Mutations in a nanobody against an ArsC family transcriptional regulator

Target, a bacterial ArsC family transcriptional regulator: MENVIYGIKNCDTMKKTFAWFAGASVGYRFHDYKKSGIGAATLASWCARLGWEALINTRGTTWRRLAPEQRVLADTAAAIALMQAQPSLIRRPLIETVSGELIIGFDAQRLAAIFVENPQ

Starting nanobody: QWQLVESGGGLVQAGGSLRLSCTASGFTLSINNNGWYRQTAGNEREWVAFIDDDDDTSYADSVKGRFTISRDNAKNTVYLQMNSLKPEDTAVYYCATTASRNDYYRAYWGQGTPVTVSS

Folding the sequences together gives this model.
Amino acid sequence: MENVIYGIKNCDTMKKTFAWFAGASVGYRFHDYKKSGIGAATLASWCARLGWEALINTRGTTWRRLAPEQRVLADTAAAIALMQAQPSLIRRPLIETVSGELIIGFDAQRLAAIFVENPQ
Amino acid sequence: QWQLVESGGGLVQAGGSLRLSCTASGFTLSINNNGWYRQTAGNEREWVAFIDDDDDTSYADSVKGRFTISRDNAKNTVYLQMNSLKPEDTAVYYCATTASRNDYYRAYWGQGTPVTVSS
Repeated sequence: MENVIYGIKNCDTMKKTFAWFAGASVGYRFHDYKKSGIGAATLASWCARLGWEALINTRGTTWRRLAPEQRVLADTAAAIALMQAQPSLIRRPLIETVSGELIIGFDAQRLAAIFVENPQ
Repeated sequence: QWQLVESGGGLVQAGGSLRLSCTASGFTLSINNNGWYRQTAGNEREWVAFIDDDDDTSYADSVKGRFTISRDNAKNTVYLQMNSLKPEDTAVYYCATTASRNDYYRAYWGQGTPVTVSS
């Protein structure tokens, strides 16, 4: 298993994430949503572990530009379909560690606790 | 073999300027992500500045407006222009390149160049 960073290249938060992994000498694969999309099975697994509310960025312009009916997410299946259609809505980075942890967003202190202080 | 060599460090008074250089041999900097990091004794390396293969840059909040990263592709060299230096900028400065093989990213490091900013 390898560390995998999911997101969209060319965003300030993603650049900070890549810089952090380089600084800590932690290797990773990068999964670019815009190049490769994201599978429904993967999103379903993340939703089961974290809840879809943790995965969707509702504070950005992409969310505000949705039609009102698109913002009504009745269930997880609707959230998955929306995230597949609009990957920019998925909070980034999402980091899956070799030990199986899922981390949403860039948090240098949490990353240090996982990779530096308690390496697996 | 691949090498990164930093230069330009030294002793400077607060408010002064230094320009650090990082020259690569054995590989091309422009197709990779390049960055500057710094480390004080007893602490983890801290990211300072980043330039990617599209020439987009990013900076740590502590150095924004004072430091500028740039790259000269003809010389295969990355620079860090450090202005308005403060004693808290005292550290060993490292150049790093993050290169991908089969979509797996790893960092390669120089040996570091010490910078001391006295008050």

The site on the target spans a helix from Asp12 to Gly23, a strand from Tyr28 to Phe30, and nearby loops. Numbering is sequential along each chain and follows no antibody scheme. All structures and binding effects here are computed predictions, not laboratory measurements. Each design mutates the best design so far, initially the starting nanobody.

The binder's Asp56 in CDR2 forms a salt bridge with target Lys15, and its Tyr104 in CDR3 rests on target Glu2, Gly27 and Tyr28. Do Asp56→His and Tyr104→Trp reduce the binder's hold?

Result: Yes, the predicted hold is greatly reduced. No reliable bound structure emerges. Either the lost negative charge or the larger ring could be responsible.

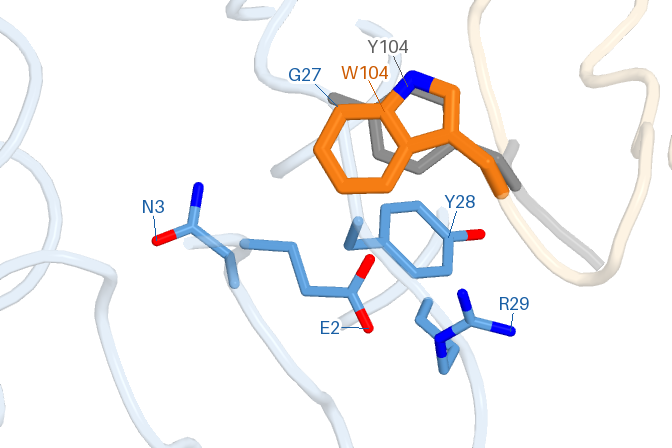
Tyr104→Trp near target Glu2, Gly27 and Tyr28, with the old side chain gray, the new one orange and target residues blue. In every panel, a dashed line is a polar contact in that particular model; the discussion ignores those that don't recur across predictions.

Phe50 in CDR2 lies against target Lys15. What impact does Phe50→Tyr have on binding strength?

Result: Predicted strength is about the same. Tyrosine touches target Phe18 and Ala19 as well as Lys15, but these contacts bring no clear benefit, and Phe50 stays.

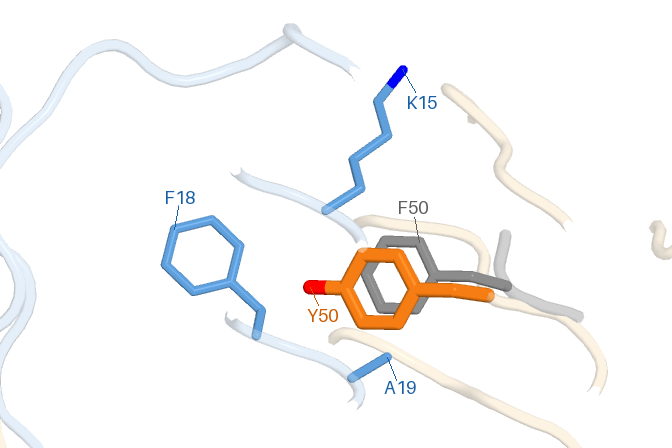
Phe50→Tyr with target Lys15, Phe18 and Ala19.

In CDR3, Asn102 has a backbone hydrogen bond to target Arg29, while Tyr104 meets target Glu2, Gly27 and Tyr28. Which way does affinity move with Asn102→Asp and Tyr104→Lys?

Result: Downward, by prediction. The binder's placement is uncertain. Losing the aromatic ring may hurt, but the two mutations cannot be separated.

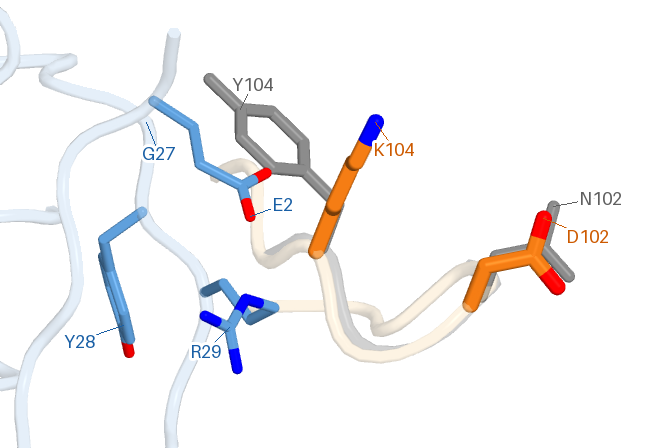
Asn102→Asp and Tyr104→Lys with target Glu2, Gly27, Tyr28 and Arg29.

Thr98 in CDR3 only grazes target Ala22 and Tyr28. Does Thr98→Asp impair binding?

Result: Yes, computed binding is impaired. There is no dependable structure to inspect, but a short, charged side chain may be costly to bury beside these uncharged residues.

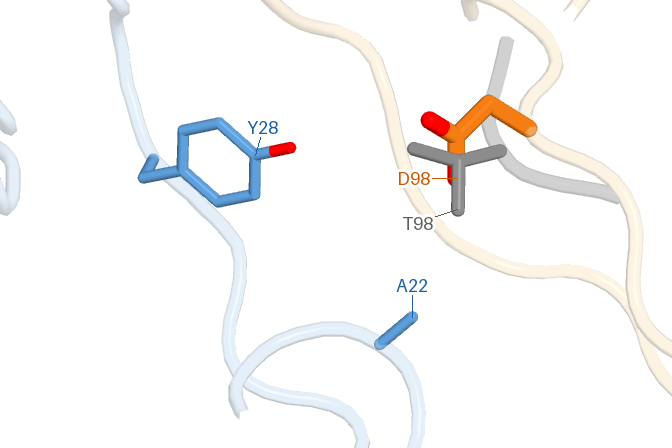
Thr98→Asp laid onto the earlier design's pose, beside target Ala22 and Tyr28.

What would you expect from Tyr104→His alone, which changes the binder ring lying against target Glu2, Gly27 and Tyr28?

Result: Expect much weaker binding. The complex cannot be modelled with confidence. Histidine, smaller and more polar, probably covers this patch less well.

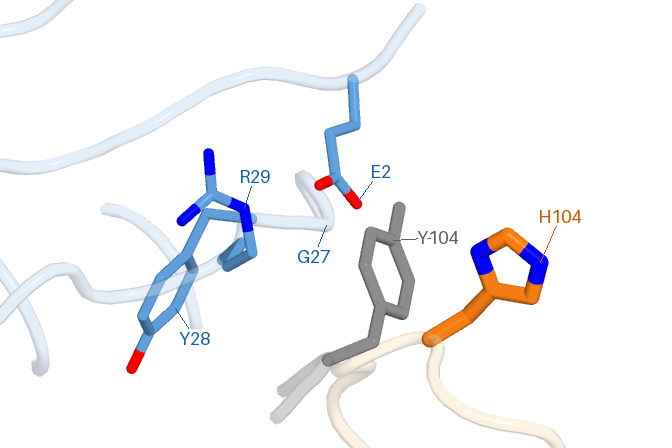
Tyr104→His with target Glu2, Gly27, Tyr28 and Arg29.

Binder Asp54 brushes target Lys9 and Asn10. Binder Tyr105 leans on target Tyr28 and Phe30, hydrogen bonding backbone to backbone with Tyr28. Should I expect Asp54→Ser with Tyr105→Arg to boost binding?

Result: No, expect a steep decline. No convincing binding arrangement is found. Arginine may suit the two aromatic target residues poorly, though Asp54→Ser could contribute.

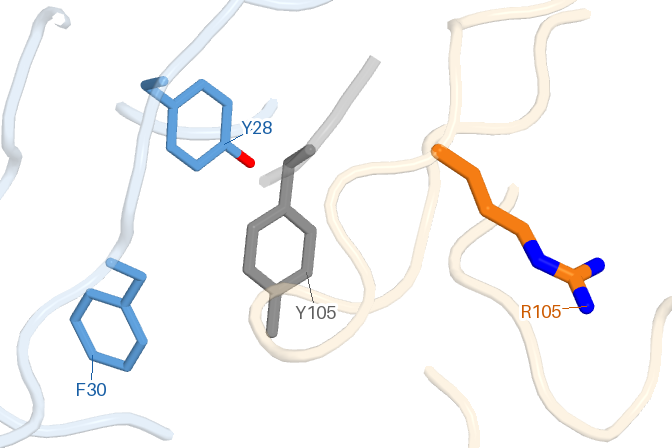
Tyr105→Arg overlaid on the earlier design's pose, with target Tyr28 and Phe30.

Asp53 in CDR2 makes a salt bridge with target Lys9. Does Asp53→Ser loosen the binder's hold?

Result: No, the modelled hold is essentially unaffected. Serine hydrogen bonds to the same lysine, suggesting that a neutral polar partner is enough here. Asp53 is retained.

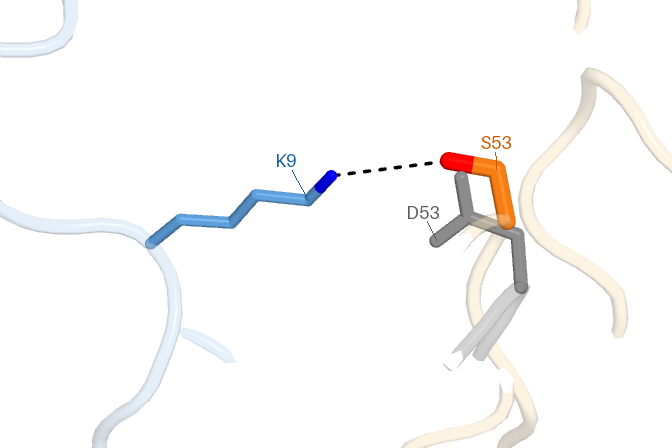
Asp53→Ser beside target Lys9.

Binder Thr98 makes only slight contact with target Ala22 and Tyr28. How does Thr98→Gln affect binding strength?

Result: Predicted strength increases, making this the best design so far. Glutamine settles against target Ala22 and Tyr28 and hydrogen bonds to Tyr28 and the Phe18 backbone. Binder Tyr104 also gains contact with target Arg29. The longer, neutral side chain seems to reach both helix and strand with its amide.

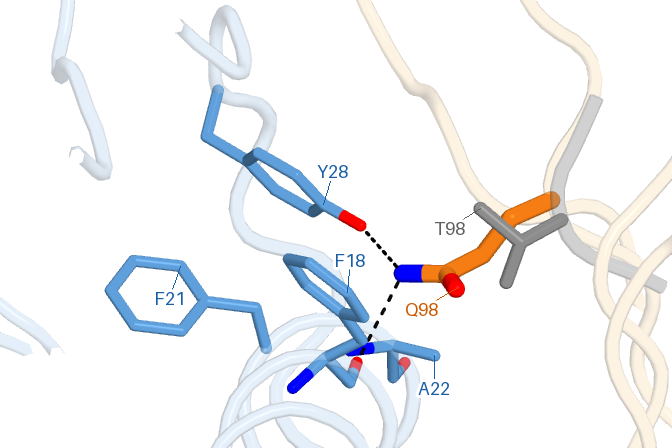
Thr98→Gln among target Phe18, Phe21, Ala22 and Tyr28.

Asp52 in CDR2 scarcely reaches target Lys9, Asn10 and Lys15. In which direction does Asp52→Leu move affinity?

Result: Sharply upward, in the prediction, so Leu52 joins Gln98 in the best design so far. Leucine nestles against target Lys9 and Lys15. Lysine has a long hydrocarbon stem beneath its charged tip, which may explain why a nonpolar residue beats an acid here.

Nearby, binder Asp54 and Asp56 gain hydrogen bonds to target Asn10, which may also help. Binder Phe50 trades contact with target Lys15 for Ala22, and binder Ser58 loses its hydrogen bond to target Asp12.

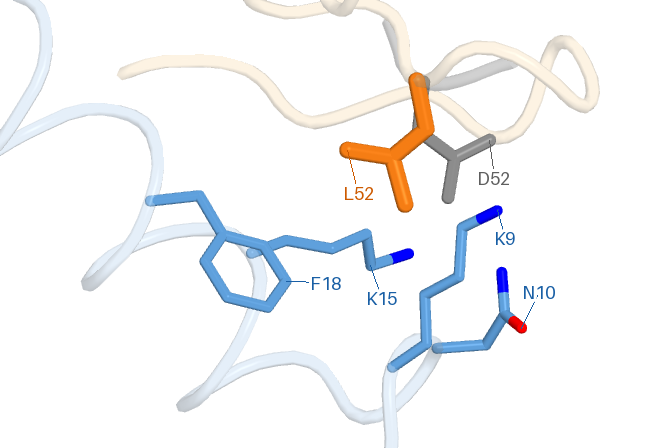
Asp52→Leu with target Lys9, Asn10, Lys15 and Phe18.

Ala107 in CDR3 sits against target Ala22. Is binding impaired by Ala107→Leu?

Result: Yes, predicted binding is severely impaired. The binder has no well-defined placement, perhaps because leucine is too bulky for the space beside the helix.

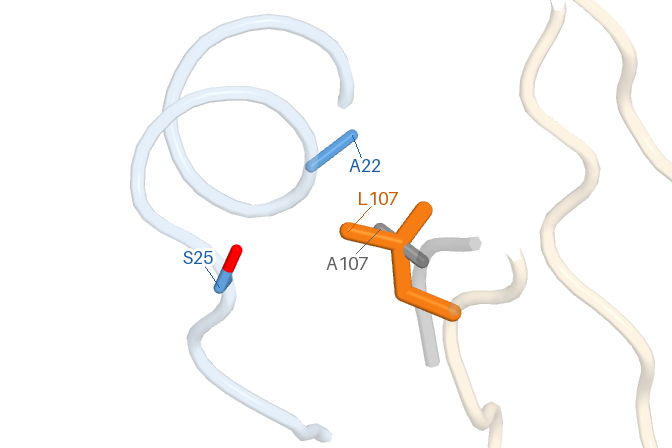
Ala107→Leu near target Ala22 and Ser25.

Binder Gln98 contacts target Ala22 and hydrogen bonds to target Tyr28 and the Phe18 backbone. What would you expect from Gln98→Arg?

Result: Expect far weaker binding. The new contacts cannot be assigned reliably, but arginine's extra length and positive charge probably fit badly where the amide sits.

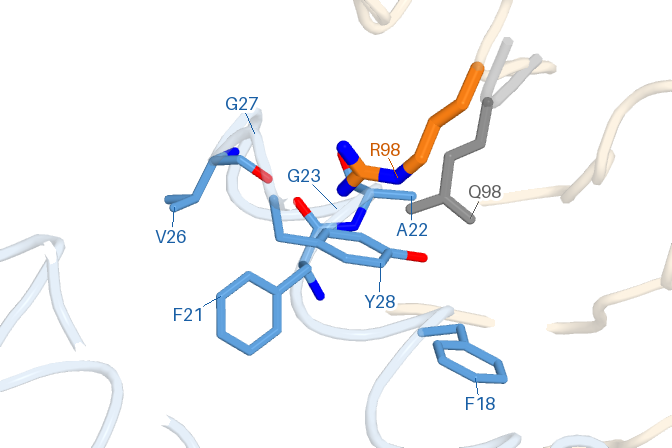
Gln98→Arg laid onto the earlier design's pose, near target Phe18, Phe21, Ala22 and Tyr28.

Should I expect a boost from Gln98→Met, which replaces that same link to target Phe18, Ala22 and Tyr28?

Result: No, expect a large decline. Methionine still touches target Ala22 and Tyr28 but makes neither hydrogen bond, and binder Trp47 loses contact with target Lys16. Since methionine is close to glutamine in size, filling the space appears insufficient without the amide.

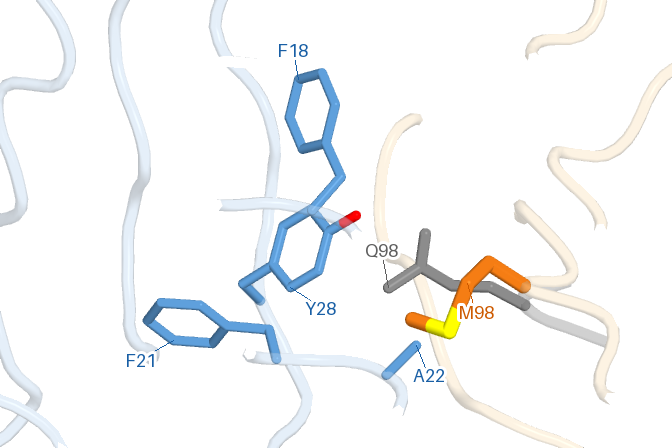
Gln98→Met among target Phe18, Phe21, Ala22 and Tyr28.

Does Ala107→Pro, at the binder's contact with target Ala22, reduce its hold?

Result: Yes, the computed hold is much reduced. Proline touches target Ser25 instead, and binder Asp54 loses a salt bridge with target Lys9. Proline's rigid ring may distort CDR3. Taken with the leucine result, this suggests a snug fit around alanine.

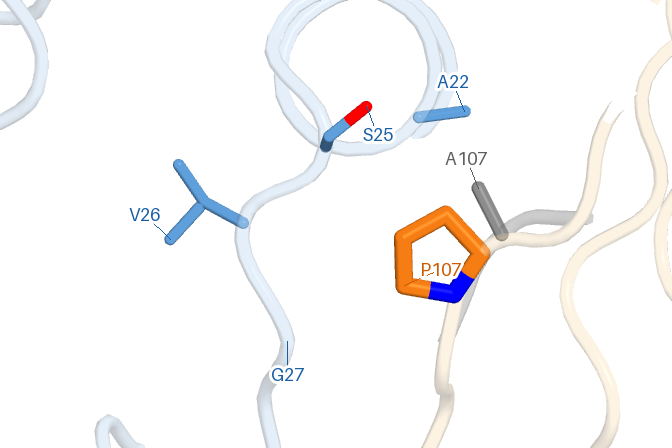
Ala107→Pro with target Ala22, Ser25, Val26 and Gly27.

Binder Ser58 touches target Lys15, and binder Tyr104 now covers target Glu2, Gly27, Tyr28 and Arg29. What is the impact of Ser58→Trp with Tyr104→Asp?

Result: Predicted binding strength decreases greatly, leaving no trustworthy model of the complex. Tryptophan could crowd the helix, while aspartate removes a ring and puts negative charge near target Glu2. Either might explain the loss.

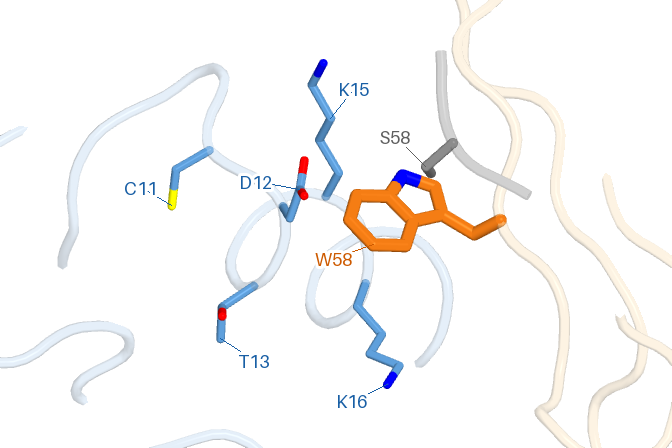
Ser58→Trp near target Asp12, Lys15 and Lys16.

Which way does affinity go with Tyr104→Gly, at the binder position facing target Glu2, Gly27, Tyr28 and Arg29?

Result: Far downward, as computed, and the bound arrangement is unresolved. Glycine removes the side chain and may make the loop floppier, supporting the idea that tyrosine's broad surface matters.

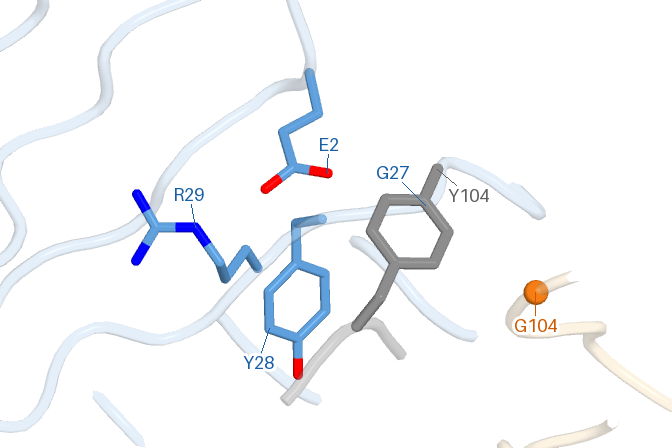
Tyr104→Gly overlaid on the earlier design's pose, with target Glu2, Gly27, Tyr28 and Arg29.

Binder Ser58 rests on target Lys15. Binder Asp103 has a backbone-to-backbone hydrogen bond with target Phe30 and a salt bridge with target Lys35. Do Ser58→Thr and Asp103→Gly impair binding?

Result: No, predicted binding improves, and both mutations are kept. Thr58 hydrogen bonds to target Asp12 while still touching Lys15. Gly103 gives up aspartate's bonds and only skims target Tyr28, Arg29 and Phe30. Binder Asn102 regains its backbone hydrogen bond to target Arg29, binder Tyr104 loses contact with that arginine, and binder Lys64 comes near the like-charged target Lys16. The added hydrogen bonds may outweigh the costs, but neither mutation can be credited alone.

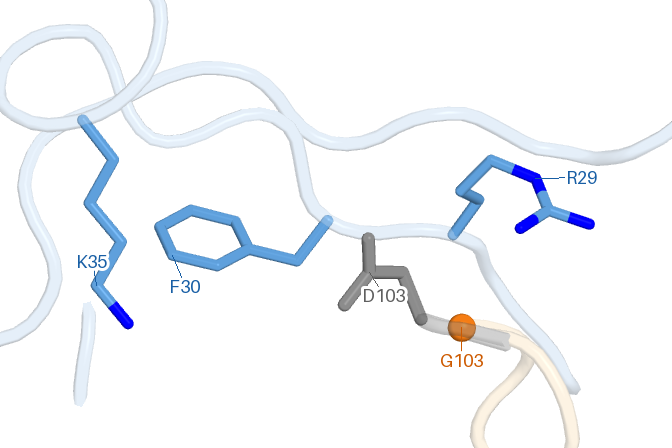
Asp103→Gly with target Arg29, Phe30 and Lys35.

The best design overall carries Asp52→Leu, Ser58→Thr, Thr98→Gln and Asp103→Gly. It is predicted to bind far better than the start, with a confidently modelled interface.

Final sequence: QWQLVESGGGLVQAGGSLRLSCTASGFTLSINNNGWYRQTAGNEREWVAFILDDDDTTYADSVKGRFTISRDNAKNTVYLQMNSLKPEDTAVYYCATQASRNGYYRAYWGQGTPVTVSS

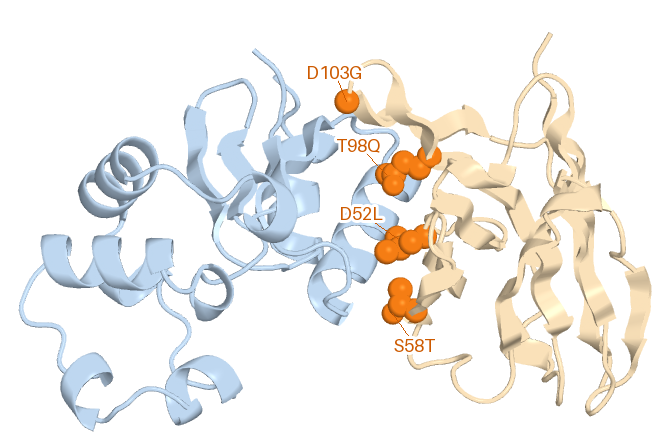
The whole final complex, with the target pale blue, the binder pale orange and side chains that differ from the start as orange spheres.

What does this target want from a binder? In CDR2, the predictions favor nonpolar leucine at 52 against target Lys9 and Lys15, flanked by polar partners for those lysines and target Asn10. Binder Asp53, Asp54 and Asp56 supply these, though serine serves about as well at 53. Either phenylalanine or tyrosine suits binder position 50. Thr58, which hydrogen bonds to target Asp12, is favored in combination with binder Gly103.

In CDR3, they favor glutamine at 98 to hydrogen bond to both the target's helix and its strand, tyrosines at 104 and 105 around target Tyr28, and a small alanine at 107 against target Ala22. Framework residues Tyr37, Trp47 and Trp109 also contact the helix, although no design varies them.

The predictions argue against aspartate, arginine or methionine at binder position 98, leucine or proline at 107, and replacing Tyr104. Arginine at 105, histidine at 56 and tryptophan at 58 also look risky, though each appears only alongside another mutation.